# Swaps in a nanobody against a MarR-type protein

The target is an HTH marR-type domain-containing protein from Gammaproteobacteria.

Target sequence: MKPSRSATGIILLQAKLAARMSRKISNHLSLHGVSLTEYLALHYIASAGQPEISRILLAENLEMSASGVTRLLAPMEKNNLVERTRNPRDARQSQVRLTGPGKQVYQEASVSFQDTANDMIGELPEETASALHAWFKQMLR

Starting nanobody, numbered sequentially rather than by an antibody scheme: QVQLQESGGGLVQAGGSLRLSCAVSGIILSDFNFYWYRQAPGKQRELVAIIFSDGDIGYADSAKGRFTISRDNTKNTVYLQMDNLKPEDTAVYYCNARKGDDNYWGQGTQVTVSS

Modelled complex:
Amino acid sequence: MKPSRSATGIILLQAKLAARMSRKISNHLSLHGVSLTEYLALHYIASAGQPEISRILLAENLEMSASGVTRLLAPMEKNNLVERTRNPRDARQSQVRLTGPGKQVYQEASVSFQDTANDMIGELPEETASALHAWFKQMLR
Amino acid sequence: QVQLQESGGGLVQAGGSLRLSCAVSGIILSDFNFYWYRQAPGKQRELVAIIFSDGDIGYADSAKGRFTISRDNTKNTVYLQMDNLKPEDTAVYYCNARKGDDNYWGQGTQVTVSS
Repeated sequence: MKPSRSATGIILLQAKLAARMSRKISNHLSLHGVSLTEYLALHYIASAGQPEISRILLAENLEMSASGVTRLLAPMEKNNLVERTRNPRDARQSQVRLTGPGKQVYQEASVSFQDTANDMIGELPEETASALHAWFKQMLR
Repeated sequence: QVQLQESGGGLVQAGGSLRLSCAVSGIILSDFNFYWYRQAPGKQRELVAIIFSDGDIGYADSAKGRFTISRDNTKNTVYLQMDNLKPEDTAVYYCNARKGDDNYWGQGTQVTVSS
């Protein structure tokens, strides 16, 4: 039985697609020693528009709890991909930045991410690509 | 509105040089990471170079030592200087800007390197 186009059916399909995409991307990212979630953390830290990002903002970008981000960052810090910096004006607020090795891993992993995305998505008709982009932006508001 | 427009491509002999420009409007250049990608016919798009918002730079192995990415915030332009060009550098070159979930692409500029 095919999933319906109802709200329920769309969400069920999206959940299955997300799991499939996560599995395939993580397999290719393993060459670089990072999970998909770790790669996304590298991406949001690297592309914050400033040298460092607060843990709170990173949690928002990753759709994770603050404690979830702390658990994610611990092994990344141990592997010298990220480092915390203390806010000199507020010692309770930590900032996160990529290390030099973290930037290198991000650059290399981005190639694998792009290649995998191209392989999974392939060529989409422009109308379909535009509709998906609009729908995702609306849902993420 | 955001626009990225590449220019500077063309036909060049092997061993020659080209400088690509990506003229940017609608965003603050220093807030974004900028990427140069290229795509040869029948091949997947590949990363060539990145300049991070903080000014750090990275290169793909194929570009190291021959290509230089730079940016001029006063001209709102990102550059790719390509030296010692080889026929395998023949591709459409794309400028890409990213900040968080924002992701903007240019239309591309053709580079053709003849022997």

Every structure and effect on binding here is computed, so each is at best a reasonable guess and none is a measurement.

## Candidate 1: p.Asp54Lys

In the starting design, our first reference, Asp54 of the binder's CDR2 loop forms a salt bridge with target Lys103. Where p.Asp54Lys is made, predicted affinity falls sharply.

The variant cannot be placed on the target with confidence, so its contacts are unknown. Reversing the charge probably turns an attraction to Lys103 into repulsion. Asp54 stays.

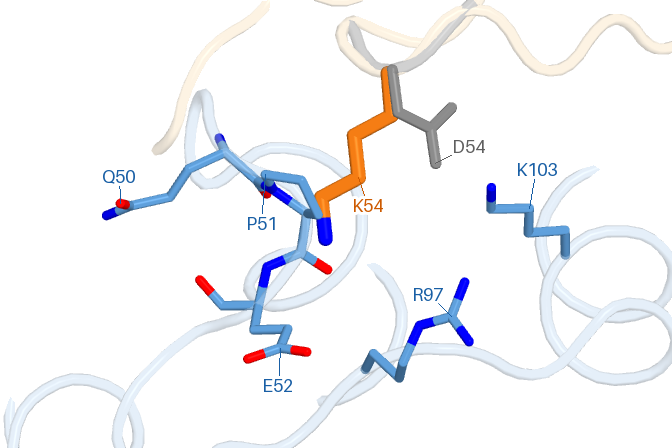
The p.Asp54Lys variant laid onto the reference pose, with the old side chain in gray, the new one in orange, and target Gln50, Pro51, Glu52, Arg97 and Lys103 in blue. Throughout, dashed lines are the polar contacts of just the one model drawn; the text counts only contacts that most of the models share.

## Candidate 2: p.Phe52Asp

Binder Phe52, also in CDR2, rests against target Ala46, Lys103 and Tyr106. When p.Phe52Asp is introduced, the modelled complex is far weaker.

Again, no reliable pose emerges. A phenyl ring suits the methyl group, lysine stem and aromatic ring of this patch, whereas aspartate would cover less surface and bring a charge that is costly to bury. Phe52 is retained.

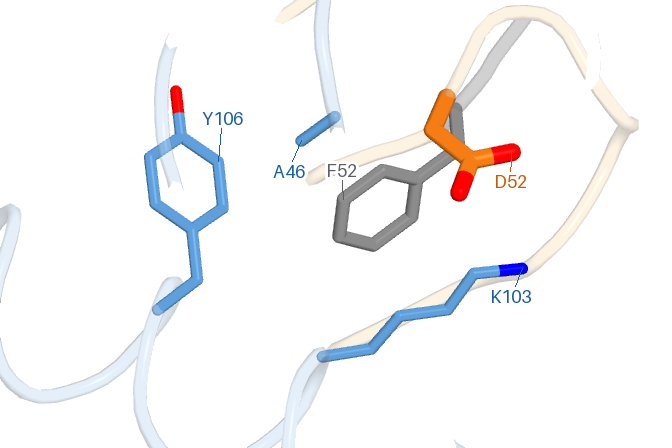
The p.Phe52Asp variant superimposed on the reference pose, beside target Ala46, Lys103 and Tyr106.

## Candidate 3: p.Asp31Gln

Asp31, in the binder's CDR1, only grazes target Gly49. Carrying p.Asp31Gln, the binder is predicted to bind better than the reference.

Gln31 makes the same faint contact, so the contacts do not explain the gain. Removing a negative charge at the edge of the interface may help. This candidate becomes the reference.

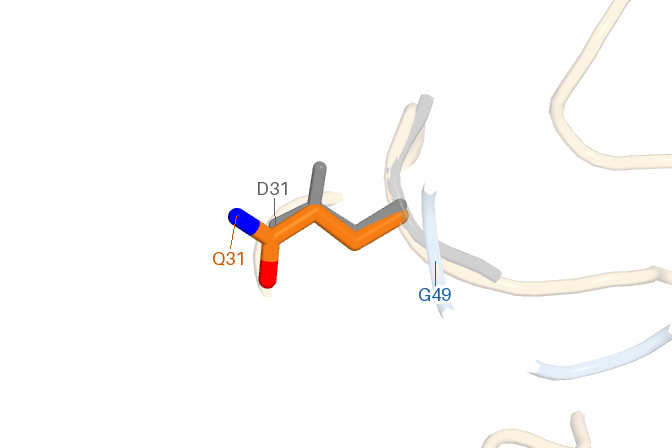
The p.Asp31Gln swap beside target Gly49.

## Candidate 4: p.Tyr35Phe

Binder Tyr35, in CDR1, forms a hydrogen bond with target Tyr106. Taken alone, p.Tyr35Phe is expected to make the binder hold the target more tightly than the reference does.

Phe35 lacks the hydroxyl and instead lies against Tyr106. A hydrogen bond at an interface must repay the cost of stripping water from its partners, and this one perhaps does not. The swap is carried forward with Gln31.

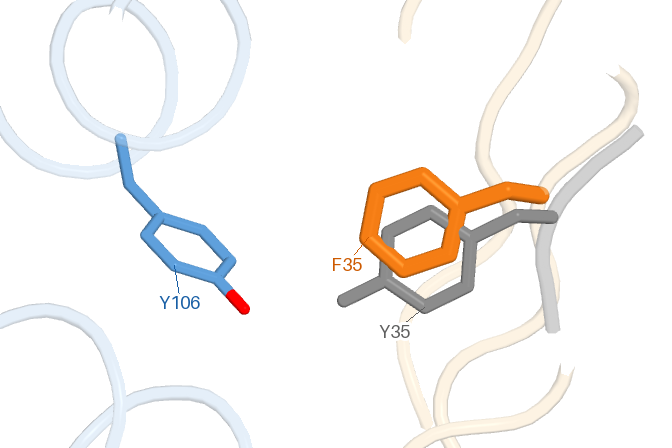
The p.Tyr35Phe swap with target Tyr106.

## Candidate 5: p.Ser53Asn

Ser53, in the binder's CDR2, brushes Gly49 and Gln50 in a target loop. With p.Ser53Asn, the binder is essentially unchanged in computed binding relative to the reference.

Asn53 adds glancing contacts with target Ala46 and Ala48, and binder Lys99 now leans on target Gly49. These additions seem too light to matter, and Ser53 stays.

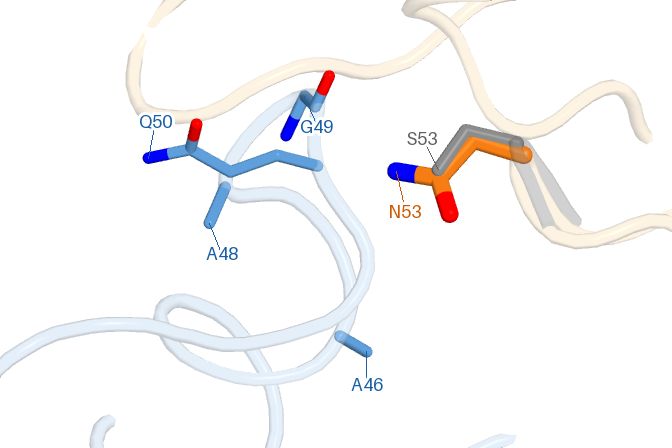
The p.Ser53Asn swap near target Ala46, Ala48, Gly49 and Gln50.

## Candidate 6: p.Arg98Met

Binder Arg98, in CDR3, lightly touches target Tyr39, Ser47, Tyr106, Ser110 and Gln114. The predicted interaction between the target and the p.Arg98Met variant benefits.

Met98 makes only faint contacts, with target His43, Ser47 and Tyr106, while binder Gln44 loses its packing against target Asp115. Extra contact is therefore an unlikely explanation. Arginine has no salt bridge to the target here, so a flexible, neutral side chain may be easier to accommodate. Met98 joins the reference.

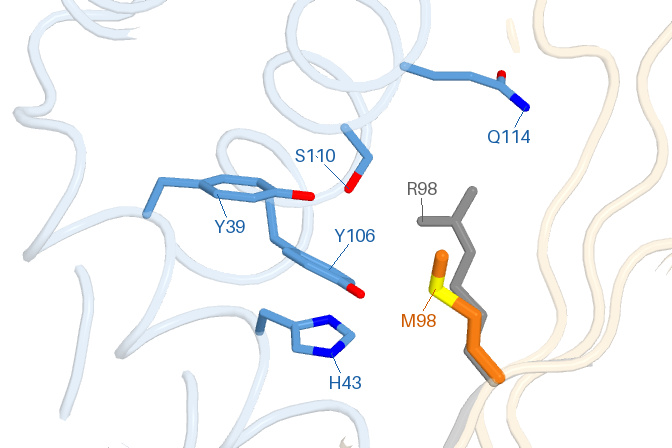
The p.Arg98Met swap among target Tyr39, His43, Tyr106, Ser110 and Gln114.

## Candidate 7: p.Gln31Ser

Back in CDR1, binder Gln31 just reaches target Gly49. Where p.Gln31Ser is made, modelled affinity is more or less preserved.

Ser31 skims the same glycine. This suggests that the earlier gain comes from losing aspartate more than from anything particular to glutamine. The reference keeps Gln31.

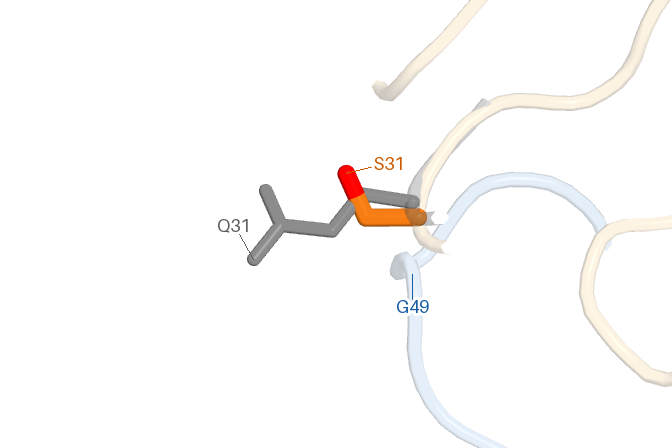
The p.Gln31Ser swap next to target Gly49.

## Candidate 8: p.Met98Tyr

Binder Met98 sits in loose contact with target His43, Ser47 and Tyr106. When p.Met98Tyr is introduced, the complex is predicted to be much weaker.

Tyr98 presses against target His43, a closer contact that does not itself explain the loss. Its broad, rigid ring may fit poorly in a space to which methionine can adapt. Met98 remains.

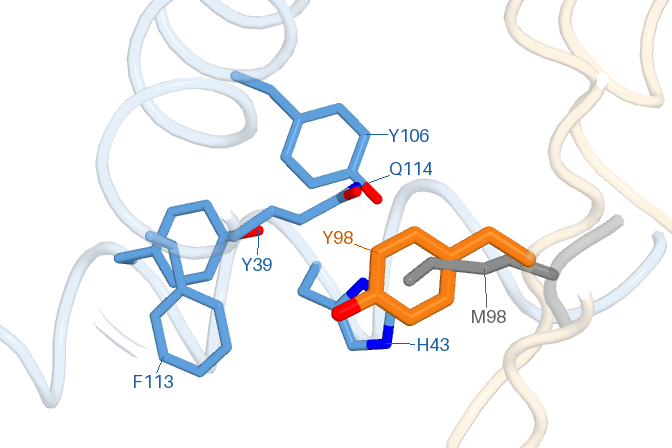
The p.Met98Tyr swap among target Tyr39, His43, Tyr106, Phe113 and Gln114.

## Candidate 9: p.Phe52Trp

In the current reference, binder Phe52 lies against target Lys103 and Tyr106. Carrying p.Phe52Trp, the binder is expected to bind worse than the reference.

Trp52 keeps both partners and adds target Ala46 and Leu98. However, packing is lost between binder Ile50 and target Gln107, and between binder Asp56 and target Lys103. The larger ring seems to gain its contacts at its neighbours' expense, and Phe52 stays.

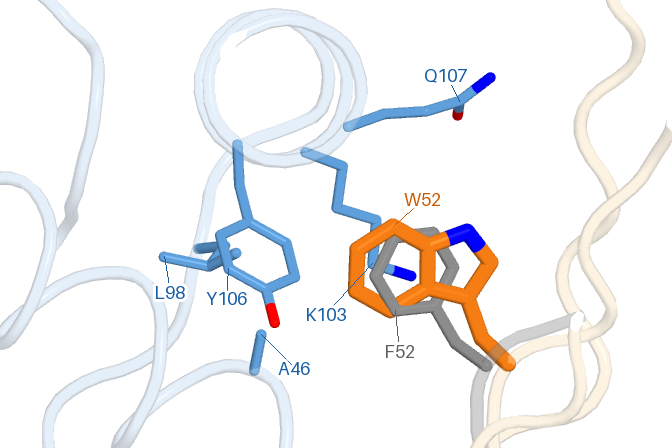
The p.Phe52Trp swap with target Ala46, Leu98, Lys103, Tyr106 and Gln107.

## Candidate 10: p.Ser53Thr

Binder Ser53 has only marginal contact with target Gly49 and Gln50. On prediction, the p.Ser53Thr variant may well bind as tightly as the reference.

Thr53 settles against Gly49, and binder Asp54 gains contact with target Pro51. As with asparagine, touching more of this loop brings no evident reward, perhaps because the position is peripheral. Serine is kept.

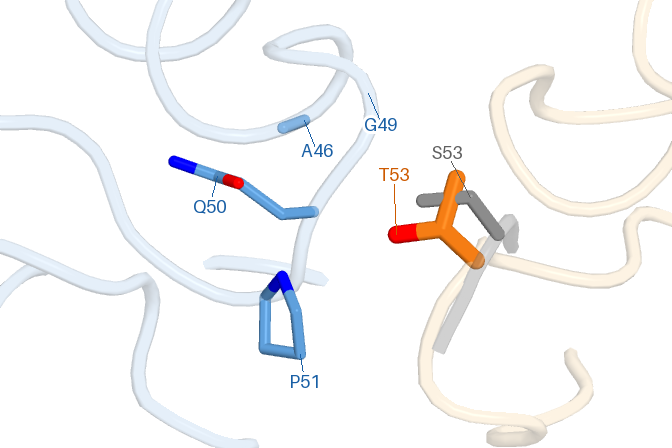
The p.Ser53Thr swap near target Ala46, Gly49, Gln50 and Pro51.

## Candidate 11: p.Gln31Arg

This swap puts a positive charge where binder Gln31 grazes target Gly49. Carrying p.Gln31Arg, the binder is about level with the reference in predicted binding.

Arg31 also does no more than brush Gly49. Glutamine, serine and arginine behave alike despite their different sizes, which supports the inference that aspartate's negative charge is the liability. Gln31 stays.

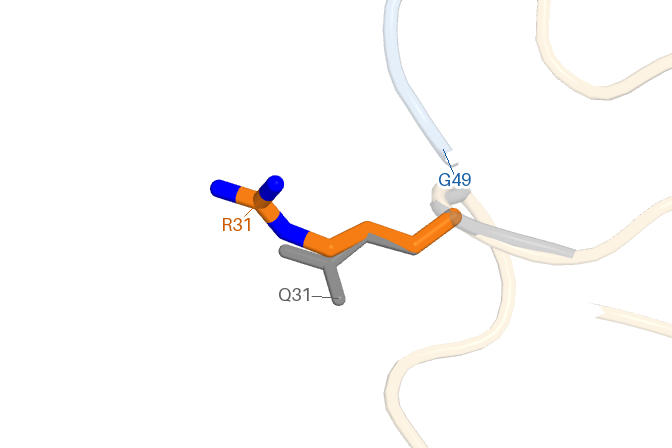
The p.Gln31Arg swap alongside target Gly49.

## Candidate 12: p.Asn33Ser

Binder Asn33, in CDR1, makes a hydrogen bond to the backbone of target Ala46. The computed interaction between the target and the p.Asn33Ser variant suffers.

Ser33 still bonds to that backbone. Binder Ser53 now does too and also rests on target Gly49, while binder Asp54 meets target Pro51. These contacts do not account for the loss, although the shorter serine might draw the loops into a less favorable position. Asn33 is retained.

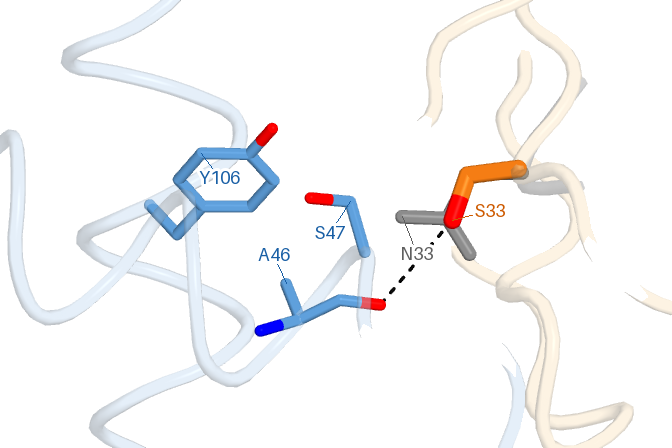
The p.Asn33Ser swap with target Ala46, Ser47 and Tyr106.

## Candidate 13: p.Gly58Lys

Gly58, in the binder's CDR2, is just in touch with target Gln107. Where p.Gly58Lys is made, predicted affinity drops steeply.

Lys58 skims target Gly100, Lys103, Gln104 and Gln107 without any firm interaction. Its charge near Lys103 may be unfavorable, or the binder may need glycine's small size and backbone freedom. One swap cannot separate these ideas. Gly58 stays.

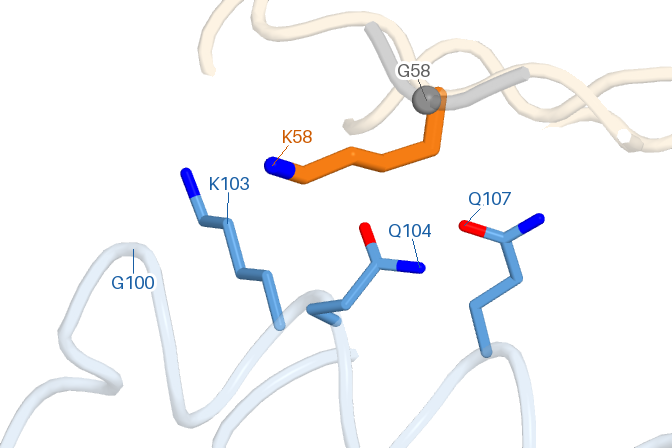
The p.Gly58Lys swap near target Gly100, Lys103, Gln104 and Gln107.

## Candidate 14: p.Asp101Trp

Binder Asp101, in CDR3, lies against target Tyr44 and forms a hydrogen bond with it. When p.Asp101Trp is introduced, the modelled complex is far weaker.

Trp101 gives up both interactions and rests on target Leu140 instead. A bulky hydrophobic contact apparently cannot replace the compact polar pairing with Tyr44. Asp101 is kept.

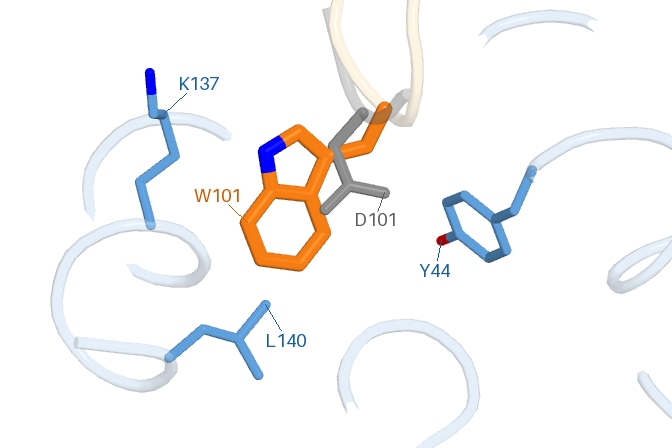
The p.Asp101Trp swap with target Tyr44, Lys137 and Leu140.

## Candidate 15: p.Ile50Ser

Binder Ile50, in CDR2, nestles against target Gln107. Carrying p.Ile50Ser, the binder is predicted to bind less well than the reference.

Ser50 trades that packing for a hydrogen bond to Gln107. Even with a polar partner, isoleucine's ability to fill space seems to be worth more than the new bond. Ile50 remains.

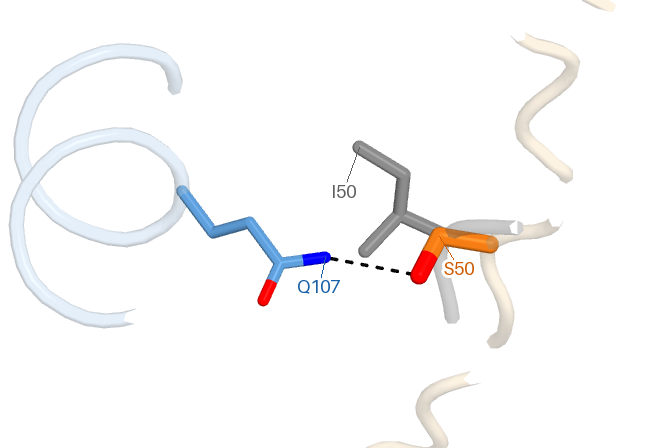
The p.Ile50Ser swap beside target Gln107.

## The resulting design

The best design combines p.Asp31Gln, p.Tyr35Phe and p.Arg98Met. It is predicted to bind far better than the starting nanobody, and its interface is modelled with confidence.

Final sequence: QVQLQESGGGLVQAGGSLRLSCAVSGIILSQFNFFWYRQAPGKQRELVAIIFSDGDIGYADSAKGRFTISRDNTKNTVYLQMDNLKPEDTAVYYCNAMKGDDNYWGQGTQVTVSS

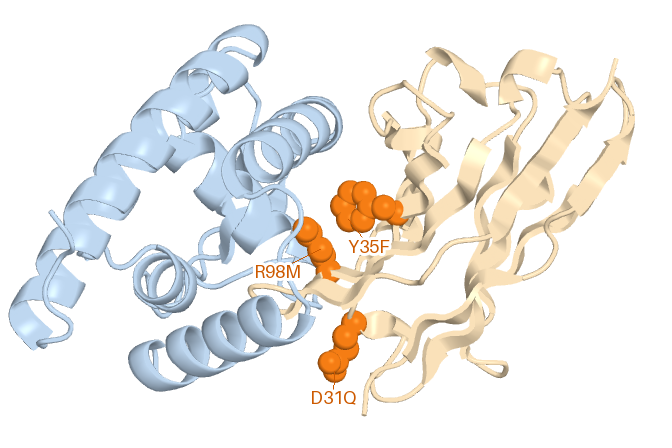
The whole final complex, with the target in pale blue, the binder in pale orange, and the side chains that differ from the start as orange spheres.

## What this target wants from a binder

The predictions favor a CDR2 that complements the target helix bearing Lys103, Tyr106 and Gln107. Acidic binder residues at 54 and 56 pair with the lysine, while Phe52 and Ile50 supply nonpolar packing of suitable size. Along target residues 43 to 48, binder Asn33 bonds to the Ala46 backbone, the backbone of binder Gly100 bonds to His43 and Ser47, and binder Asp101 engages Tyr44.

Other modelled contacts remain untested by swaps. Binder Leu47 and Tyr59 meet target Gln107, binder Tyr37 and Trp105 lie against target Gln114, and binder Asp102 forms a salt bridge with target Lys137.

Elsewhere on the binder, the predictions favor phenylalanine over tyrosine at 35, flexible and neutral methionine at 98, and a non-acidic residue at 31, while 53 tolerates several small polar side chains. They disfavor lysine at 54 or 58, aspartate or tryptophan at 52, tyrosine at 98, tryptophan at 101, and shortening 33 or 50 to serine. An added contact is not enough to improve predicted binding, and a suitable size and charge appear to matter more.